# Mutating an antibody against a Tsi6 domain-containing protein

The target, a Tsi6 domain-containing protein from Gammaproteobacteria: MTATDRLSLLQYEHLGLDDVAAAEFKVALGELRKLALGDRYEHHAALHLGDIAEAENRQQLDQTKNWGIGFLQGLTCAQTLTEEQVRALRGVFQAAAKRSLARMPG

The starting antibody Fv, numbered sequentially along each chain: VH: QVQLKESGPGLVAPSQSLSITCTVSGFSVTSHHIHWVRQPPGKGLEWLGVIYKNGKTIYNSALMSRLSINRDNSKSQVFLKLNSLQTDDTAIYYCARSEMGFRFNFAYWGQGTLVTVSA VL: DIQMTQSPASLSASVGETVTITCRASENIYYALAWYQHKQGKSPQLLVYNTDFLAEGVPSRFSGSGSGTQFSLKINSLQPEDFGSYYCQHTYSSPLTFGGGTKLEIK

Modelled complex:
């Protein structure tokens, strides 16, 4: 088990997600890992993706999306990642939010 | 205002079962995860288990054969049951809410309830 | 299960001093570590989450650091209200085990 695989598996198993949300989170984590951002950014980004996957209604989803936007804006202001990296990470968050929205009733 | 309050039996005999109720207000038991933590006298904090907002449970492996966590959503209550009590189960028992967005940290705790296991 | 080893078990210091409490995880928990203060007769209070994020209302004299398996809580310029017990907790995966605690006594 690699460090990246171990991180994803342990967080995945212990988030308490239903099967559909867990599958969506796994996809989002795969997309995140491909960005190769490093452990600190991957750790905090994965927390945001977990929150998005855990959202059960539109209000919770909007809240978790807004937290993710704030995180991305902070990364942009701090210039700790390149603009291309931040754009790619935004895409990962947006895709996760779209999946979560599609799972919601109504 | 978010509040959690434990109520328990106070004194219980060995080999019996312990039941503690966590009554919450200011949020729904289906919107957050509820954890149980205990502190034996003179010792540190021990995490006991969690009931996730979706109803799934995870227990401390050392206690899982004796421990169950359930809830009643309509009463805003979470229950801890510990079977086959021993004197070293004497502790202050807390329930705590983990925060959405700050997953697995406990910003809100009940006041705690002392349970003494003694003959 | 991930074991948390906390040191020292007890510590005495004077008001105005700086102290550091350490916590070691038995396996890589990345940044998933929280610190709590527990004063006798009260519920535990969250100080730090995700290694170095201060909880709401916590004075800036508290700071966390570390990563992987080695973590620290630093308290600058100790105040009389800082006495009590301190616990680390990993928040990586259930079970969310605590360290053994550090009792801080103010001289």
């Amino acid at each position: 088990m690699t460090a990246t695989d171990r991180l994803s598996l342990l967080q995945y198993e212990h988030l308490g997600l239903d099967d559909v949300a867990a599958a969506e989170f796994k996809v989002a984590l795969g997309e995140l890992r491909k960005l190769a951002l490093g452990d600190r950014y991957e750790h905090h980004a994965a927390l945001h993706l977990g929150d998005i996957a855990e959202a059960e209604n539109r209000q919770q989803l909007d809240q978790t999306k807004n937290w993710g936007i704030g995180f991305l804006q902070g990364l942009t202001c701090a210039q700790t990642l390149t603009e291309e990296q931040v754009r790619a990470l935004r895409g990962v968050f947006q895709a996760a939010a779209k999946r979560s929205l599609a799972r919601m009733p109504g | 205002q978010v509040q959690l309050k434990e109520s328990g039996p106070g004194l219980v005999a060995p080999s019996q079962s312990l039941s503690i109720t966590c009554t919450v207000s200011g949020f729904s038991v289906t919107s957050h995860h509820i954890h149980w933590v205990r502190q034996p006298p003179g010792k540190g904090l021990e995490w006991l288990g969690v009931i996730y907002k979706n109803g799934k449970t995870i227990y401390n492996s050392a206690l899982m054969s004796r421990l169950s966590i359930n809830r009643d959503n309509s009463k805003s209550q979470v229950f801890l049951k510990l079977n086959s009590l021993q004197t070293d189960d004497t502790a202050i028992y807390y329930c705590a809410r983990s925060e959405m967005g700050f997953r697995f940290n406990f910003a809100y705790w009940g006041q705690g309830t002392l349970v003494t296991v003694s003959a | 299960d991930i074991q948390m080893t906390q040191s020292p078990a007890s510590l005495s210091a004077s008001v105005g001093e700086t102290v550091t409490i350490t916590c070691r995880a038995s396996e890589n928990i990345y940044y998933a570590l929280a610190w709590y203060q527990h004063k006798q007769g009260k519920s535990p209070q969250l100080l730090v989450y995700n290694t170095d994020f201060l909880a709401e209302g916590v004075p800036s004299r508290f700071s966390g650091s570390g990563s992987g398996t080695q973590f620290s809580l630093k308290i600058n310029s100790l105040q009389p209200e800082d006495f009590g017990s301190y616990y680390c907790q990993h928040t990586y995966s259930s079970p969310l085990t605590f360290g053994g605690g550090t009792k801080l006594e103010i001289k």

Every structure and every effect on binding here is a computational prediction, not a measurement.

## Trial 1

Where does light-chain Y30N/D52E/Y92R land relative to the starting design in predicted binding? On par, so the start remains the working design.

Glu52 in CDR-L2 preserves the salt bridge to target Arg40. Asn30 in CDR-L1 and Arg92 in CDR-L3 still pack against target Leu7 but give up the tyrosines' backbone hydrogen bonds, and Arg92 brings a like charge near target Arg6. Together, these changes appear tolerable.

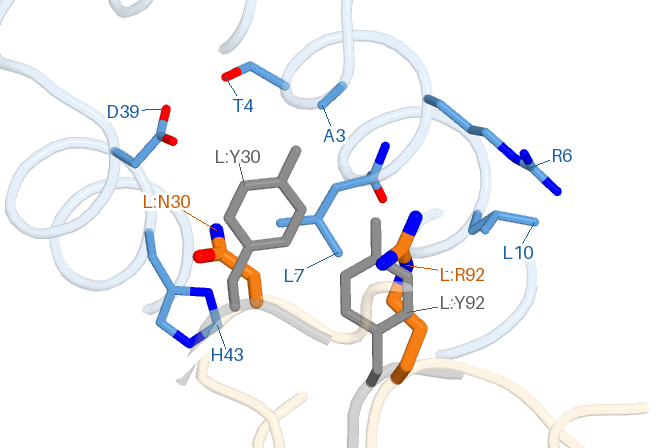
Light-chain Y92R and Y30N near target Arg6, Leu7 and His43, with old side chains gray, new ones orange and target residues blue. Only one of the repeated predictions is pictured each time, with dashes for its possible hydrogen bonds; the text goes by what most predictions agree on, which may be fewer bonds.

## Trial 2

Does heavy-chain H33N/G101N with light-chain Y31Q show enhanced predicted affinity? No, it is greatly diminished.

The variant has no reliable pose. In the working design, heavy-chain His33 in CDR-H1 hydrogen-bonds to target Glu54, and the Gly101 backbone in CDR-H3 to target Asp51. Light-chain Tyr31 lies against target Asp39, Arg40 and His43, a surface that glutamine may cover poorly.

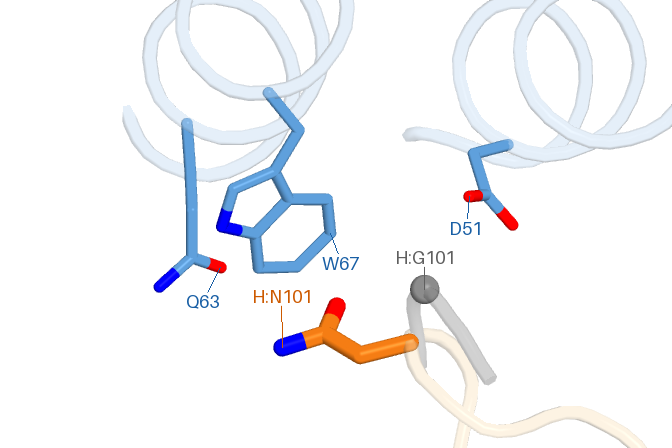
Heavy-chain G101N near target Asp51, Gln63 and Trp67.

## Trial 3

Should we expect heavy-chain N54L/R103V with light-chain Y92Q to boost binding? No, expect a steep decline.

No convincing complex emerges. Valine cannot reproduce the salt bridges from heavy-chain Arg103 in CDR-H3 to target Asp51 and Glu54, a plausible cause. However, leucine also removes the hydrogen bond from heavy-chain Asn54 to the target Gly16 backbone, and light-chain position 92 loses its ring.

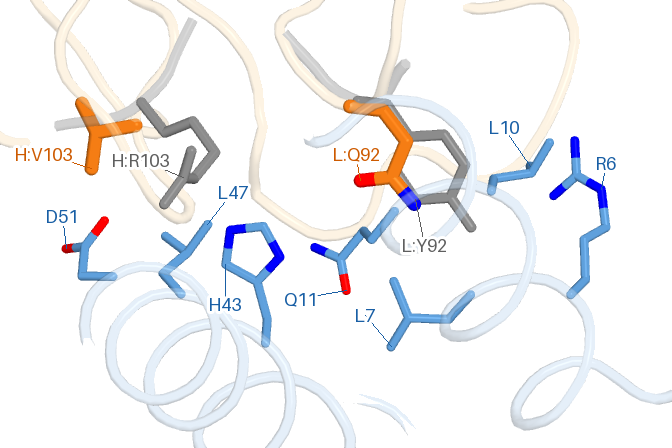
Light-chain Y92Q and heavy-chain R103V, laid onto the earlier pose, near target Leu7, Leu47 and Asp51.

## Trial 4

Where does heavy-chain F104T with light-chain Y31Q/S94H land in predicted binding? Far below the working design.

The antibody's placement becomes uncertain. Heavy-chain Phe104 in CDR-H3 had rested on target His14 and Leu15, while light-chain Ser94 only grazed His14. Y31Q recurs from trial 2, casting suspicion on it without isolating it.

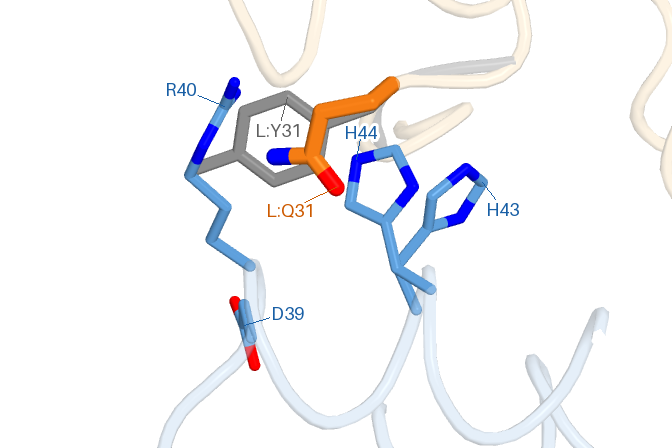
Light-chain Y31Q, laid onto the earlier pose, near target Asp39, Arg40 and His43.

## Trial 5

Is heavy-chain K56T with light-chain Y30W/N50V predicted to enhance affinity? No, it falls sharply.

No dependable pose shows why. The mutations shorten heavy-chain Lys56 in CDR-H2, beside target Gly16, and remove the polar amide of light-chain Asn50, beside target His44. Light-chain position 30 accommodated asparagine earlier, but tryptophan might be too bulky between target Leu7 and Asp39.

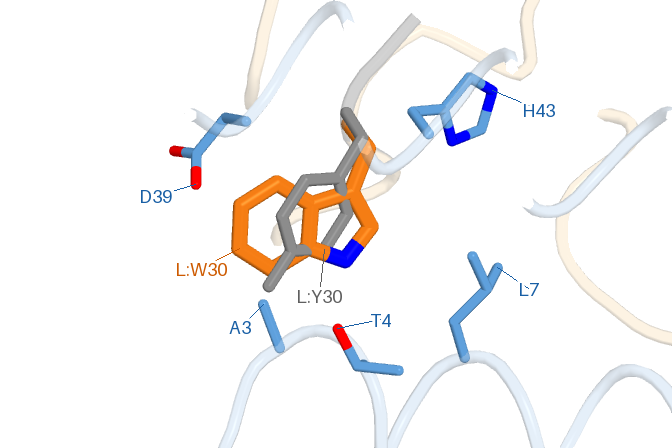
Light-chain Y30W near target Leu7, Asp39 and His43.

## Trial 6

Should we expect a boost from heavy-chain Y52R/F104R with light-chain S93I? No, a large decline is predicted.

This complex is also unresolved. Heavy-chain Tyr52 in CDR-H2 and Phe104 both packed on the target loop around Leu15, a largely nonpolar spot that may accept arginines poorly. The light-chain mutation also enlarges Ser93, which sat against target Leu10.

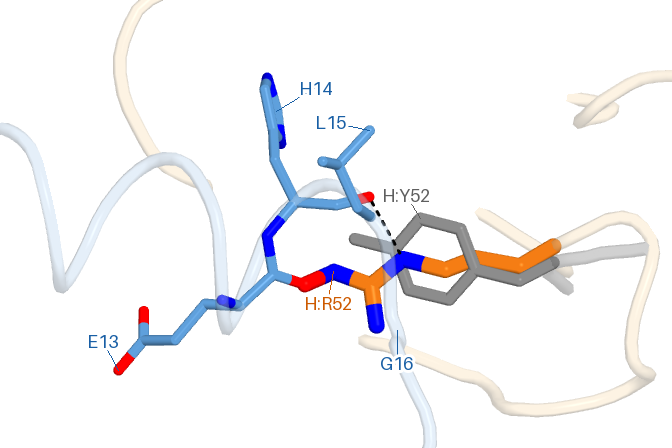
Heavy-chain Y52R near target His14, Leu15 and Gly16.

## Trial 7

Where does heavy-chain Y52W/G101S/F104G land in predicted binding? Above the working design, which it replaces.

Trp52 loses tyrosine's hydrogen bond to the target His14 backbone but keeps a ring on Leu15 and Gly16. Position 101 shifts its backbone hydrogen bond from target Asp51 to Glu54. Gly104 makes no lasting contact, so the phenylalanine is dispensable in this combination.

Heavy-chain Ile58 now packs on target His14, and heavy-chain Arg103 on target Leu47. Removing bulk may let the loops settle differently, though no single mutation can take the credit.

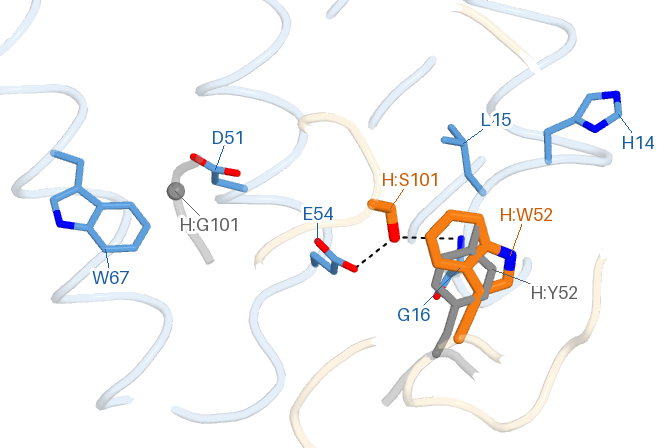
Heavy-chain Y52W and G101S near target Leu15, Gly16, Asp51 and Glu54.

## Trial 8

Does heavy-chain F102Y with light-chain Y31R/Y92F show enhanced predicted affinity? No, it is much diminished.

The prediction yields no trustworthy pose. Heavy-chain Phe102 in CDR-H3 packed on target Leu15, where an added hydroxyl may be unwelcome. Light-chain Arg31 could repel target Arg40, and light-chain Tyr92, which lay against target Arg6, loses its hydroxyl.

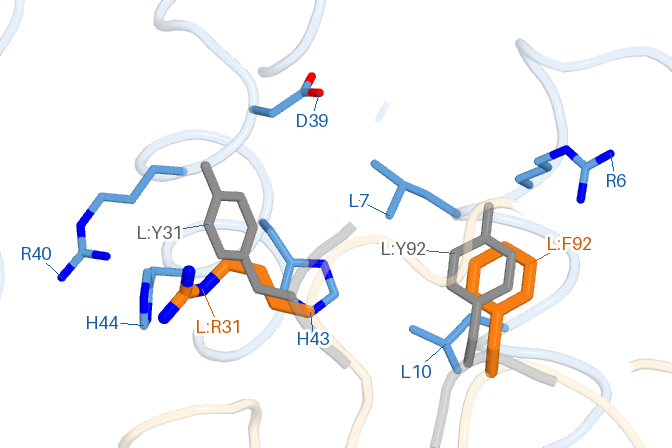
Light-chain Y92F and Y31R near target Arg6, Asp39, Arg40 and His43.

## Trial 9

Should we expect heavy-chain K56L with light-chain E27Y/F53G to boost binding? No, expect a large drop.

Heavy-chain Leu56 cannot make lysine's hydrogen bond to the target Leu17 backbone. Light-chain Tyr27 in CDR-L1 forfeits the salt bridge to target Arg6, and Gly53 in CDR-L2 leaves no ring to pack on target His44. New CDR-H3 contacts with target Leu15 and Leu47 apparently cannot compensate.

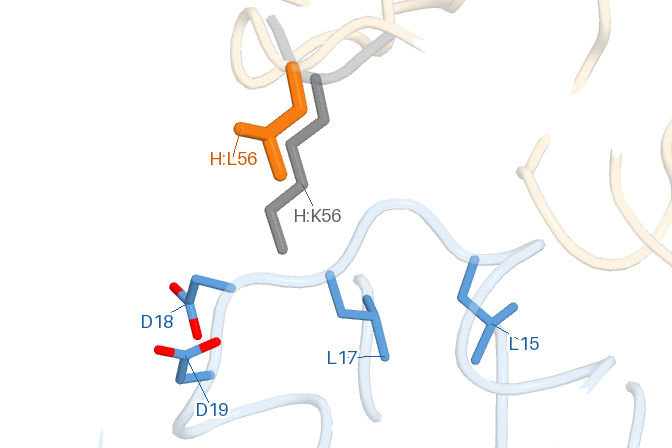
Heavy-chain K56L near target Leu17, Asp18 and Asp19.

## Trial 10

Where does heavy-chain N54T/I58S with light-chain F53H land in predicted binding? Below the working design.

In CDR-H2, Thr54 keeps the hydrogen bond to the target Gly16 backbone but misses the one asparagine made to Asp18, while Ser58 stops packing on target His14. Light-chain His53 only brushes target His44. The smaller side chains probably loosen the fit.

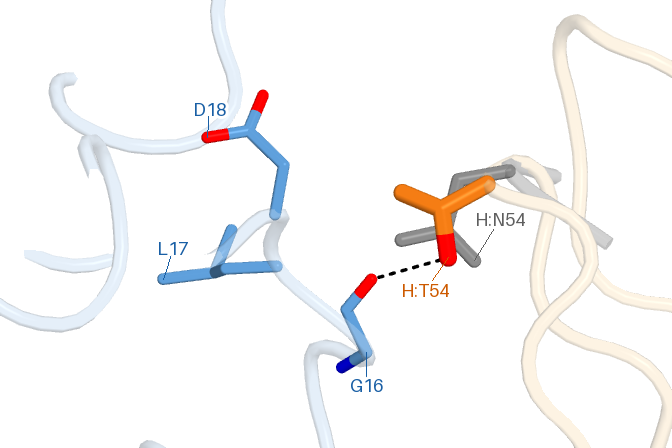
Heavy-chain N54T near target Gly16, Leu17 and Asp18.

## Trial 11

Is heavy-chain F102L with light-chain Y31H/Y92M predicted to enhance affinity? No, it is strongly diminished.

Heavy-chain Leu102 loses hold of target Leu15, suggesting that hydrophobicity alone is not enough there. Light-chain Met92 still packs on target Arg6, but His31 trades target Asp39 for His44, and light-chain Asn50 and Phe53 both lose their packing on His44.

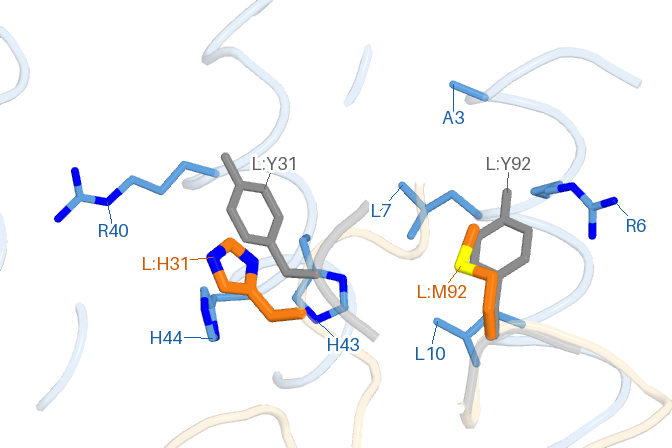
Light-chain Y92M and Y31H near target Arg6, Arg40, His43 and His44.

## Trial 12

Should we expect a boost from light-chain Y31H/D52N/Y92Q? No, a steep decline is predicted.

The pose shifts. Neutral Asn52 loses the salt bridge to target Arg40, His31 merely skims target His44, and Gln92 leaves target Arg6. The ring and negative charge beside Arg40 may together hold the light chain in place.

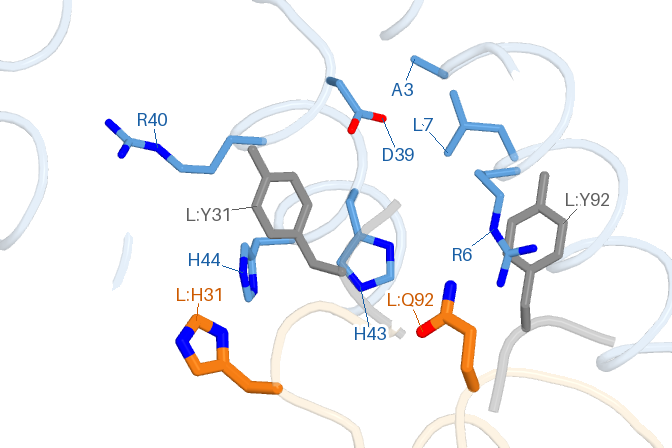
Light-chain Y92Q and Y31H near target Arg6, Arg40, His43 and His44.

## Trial 13

Where does heavy-chain I58L/M100G with light-chain Y30K land in predicted binding? Above the working design, and it is carried forward.

Light-chain Lys30 retains tyrosine's packing on target Asp39 and adds a salt bridge to it. Heavy-chain Leu58 loosens its contact with target His14, and Gly100 in CDR-H3 gives up methionine's packing on target Asp51 and Trp67. The charge pair is the likeliest benefit, though it is not tested alone.

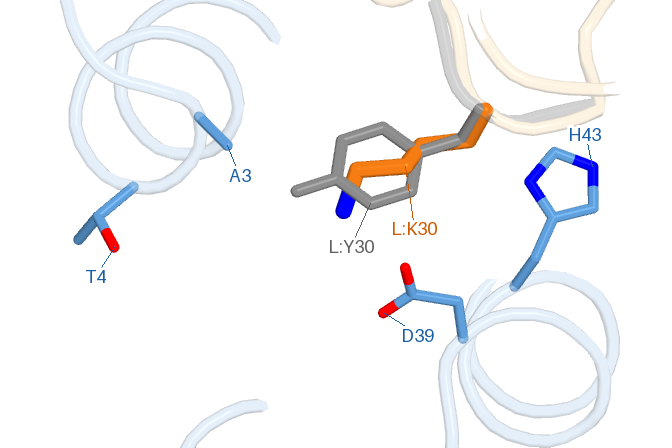
Light-chain Y30K near target Asp39 and His43.

## Trial 14

Does heavy-chain K56R/N105E with light-chain T91Y show enhanced predicted affinity? Yes, and it becomes the working design.

Heavy-chain Arg56 keeps the hydrogen bond to the target Leu17 backbone and reaches Asp19 for a salt bridge. A long, positive side chain seems to suit this acidic loop, consistent with the poorer threonine and leucine variants.

Heavy-chain Lys53 also gains a salt bridge to target Glu56. Heavy-chain Glu105 and light-chain Tyr91, like their predecessors, make no persistent target contact, so any contribution from them is probably indirect.

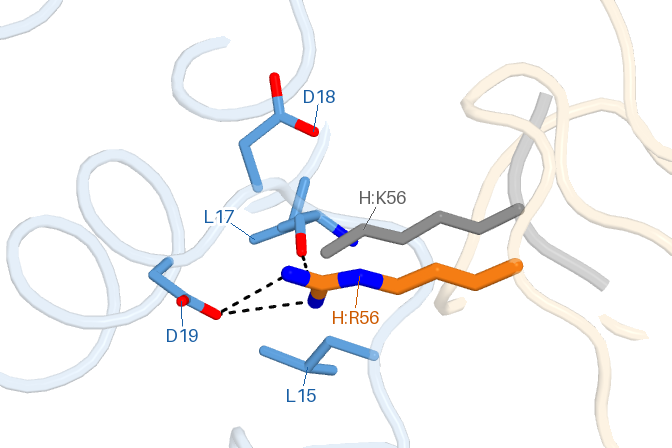
Heavy-chain K56R near target Leu17, Asp18 and Asp19.

## Trial 15

Should we expect heavy-chain W52Q/R103M with light-chain Y31R to boost binding? No, expect a sharp fall.

No credible pose remains. The mutations strip rings from beside target Gly16 and Arg40. Heavy-chain Met103 might still pack on target Leu47, but it cannot replace arginine's salt bridge to Asp51.

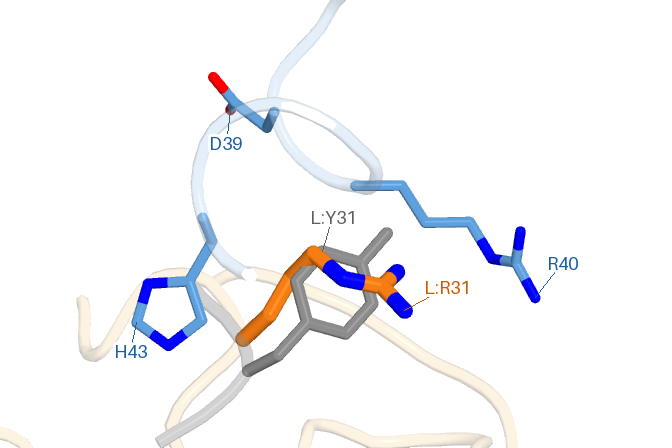
Light-chain Y31R near target Asp39, Arg40 and His43.

## Trial 16

Where does heavy-chain H33A with light-chain D52E/Y91D land in predicted binding? Below the working design, which stays.

Light-chain Glu52 again preserves the salt bridge to target Arg40, and Asp91 has no stable target contact. Heavy-chain Ala33 loses the hydrogen bond to target Glu54, the clearest candidate for the decline.

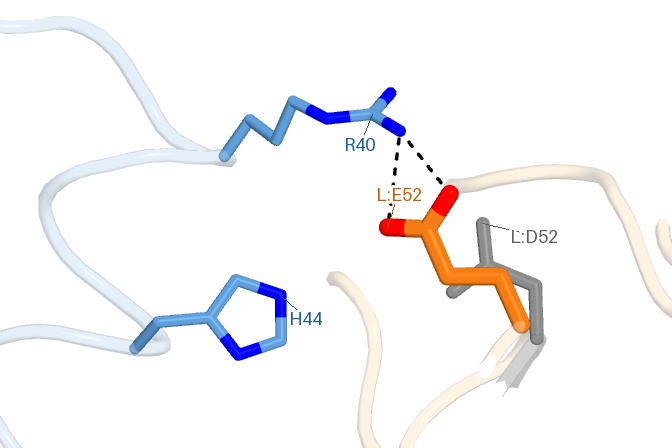
Light-chain D52E near target Arg40 and His44.

## What the predictions favor

The best design comes from trial 14 and carries heavy-chain Y52W/K56R/I58L/M100G/G101S/F104G/N105E and light-chain Y30K/T91Y. It has a confidently modelled interface and far better predicted binding than the start.

Its sequence: VH: QVQLKESGPGLVAPSQSLSITCTVSGFSVTSHHIHWVRQPPGKGLEWLGVIWKNGRTLYNSALMSRLSINRDNSKSQVFLKLNSLQTDDTAIYYCARSEGSFRGEFAYWGQGTLVTVSA VL: DIQMTQSPASLSASVGETVTITCRASENIKYALAWYQHKQGKSPQLLVYNTDFLAEGVPSRFSGSGSGTQFSLKINSLQPEDFGSYYCQHYYSSPLTFGGGTKLEIK

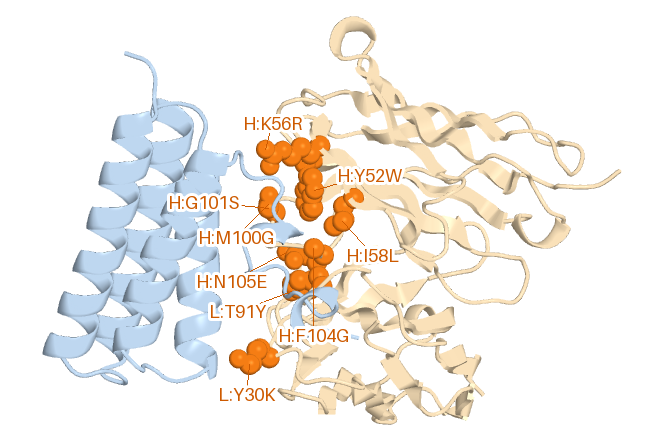
The final complex, with the target pale blue, the antibody pale orange and side chains that differ from the start as orange spheres.

Because every trial combines mutations, these preferences are inferences. The predictions favor matching the target's charges: heavy-chain Arg103, Arg56 and Lys53 opposite target Asp51, Asp19 and Glu56, light-chain Lys30 opposite Asp39, and acidic light-chain residues at 27 and 52 opposite Arg6 and Arg40.

They favor aromatic rings at heavy-chain Trp52, on target Gly16, and Phe102, among target Leu15, Leu17 and Phe25. On the light chain, Tyr31 and Phe53 cover the target helix from Asp39 to His44. Heavy-chain His33 and Ser101 supply hydrogen bonds to target Glu54, and Asn54 to Gly16 and Asp18, while glycine is accepted at heavy-chain positions 100 and 104.

The predictions argue against neutralizing the salt bridges, replacing the ring at heavy-chain position 52 with a flexible polar side chain, or altering heavy-chain Phe102 or light-chain Tyr31, even conservatively.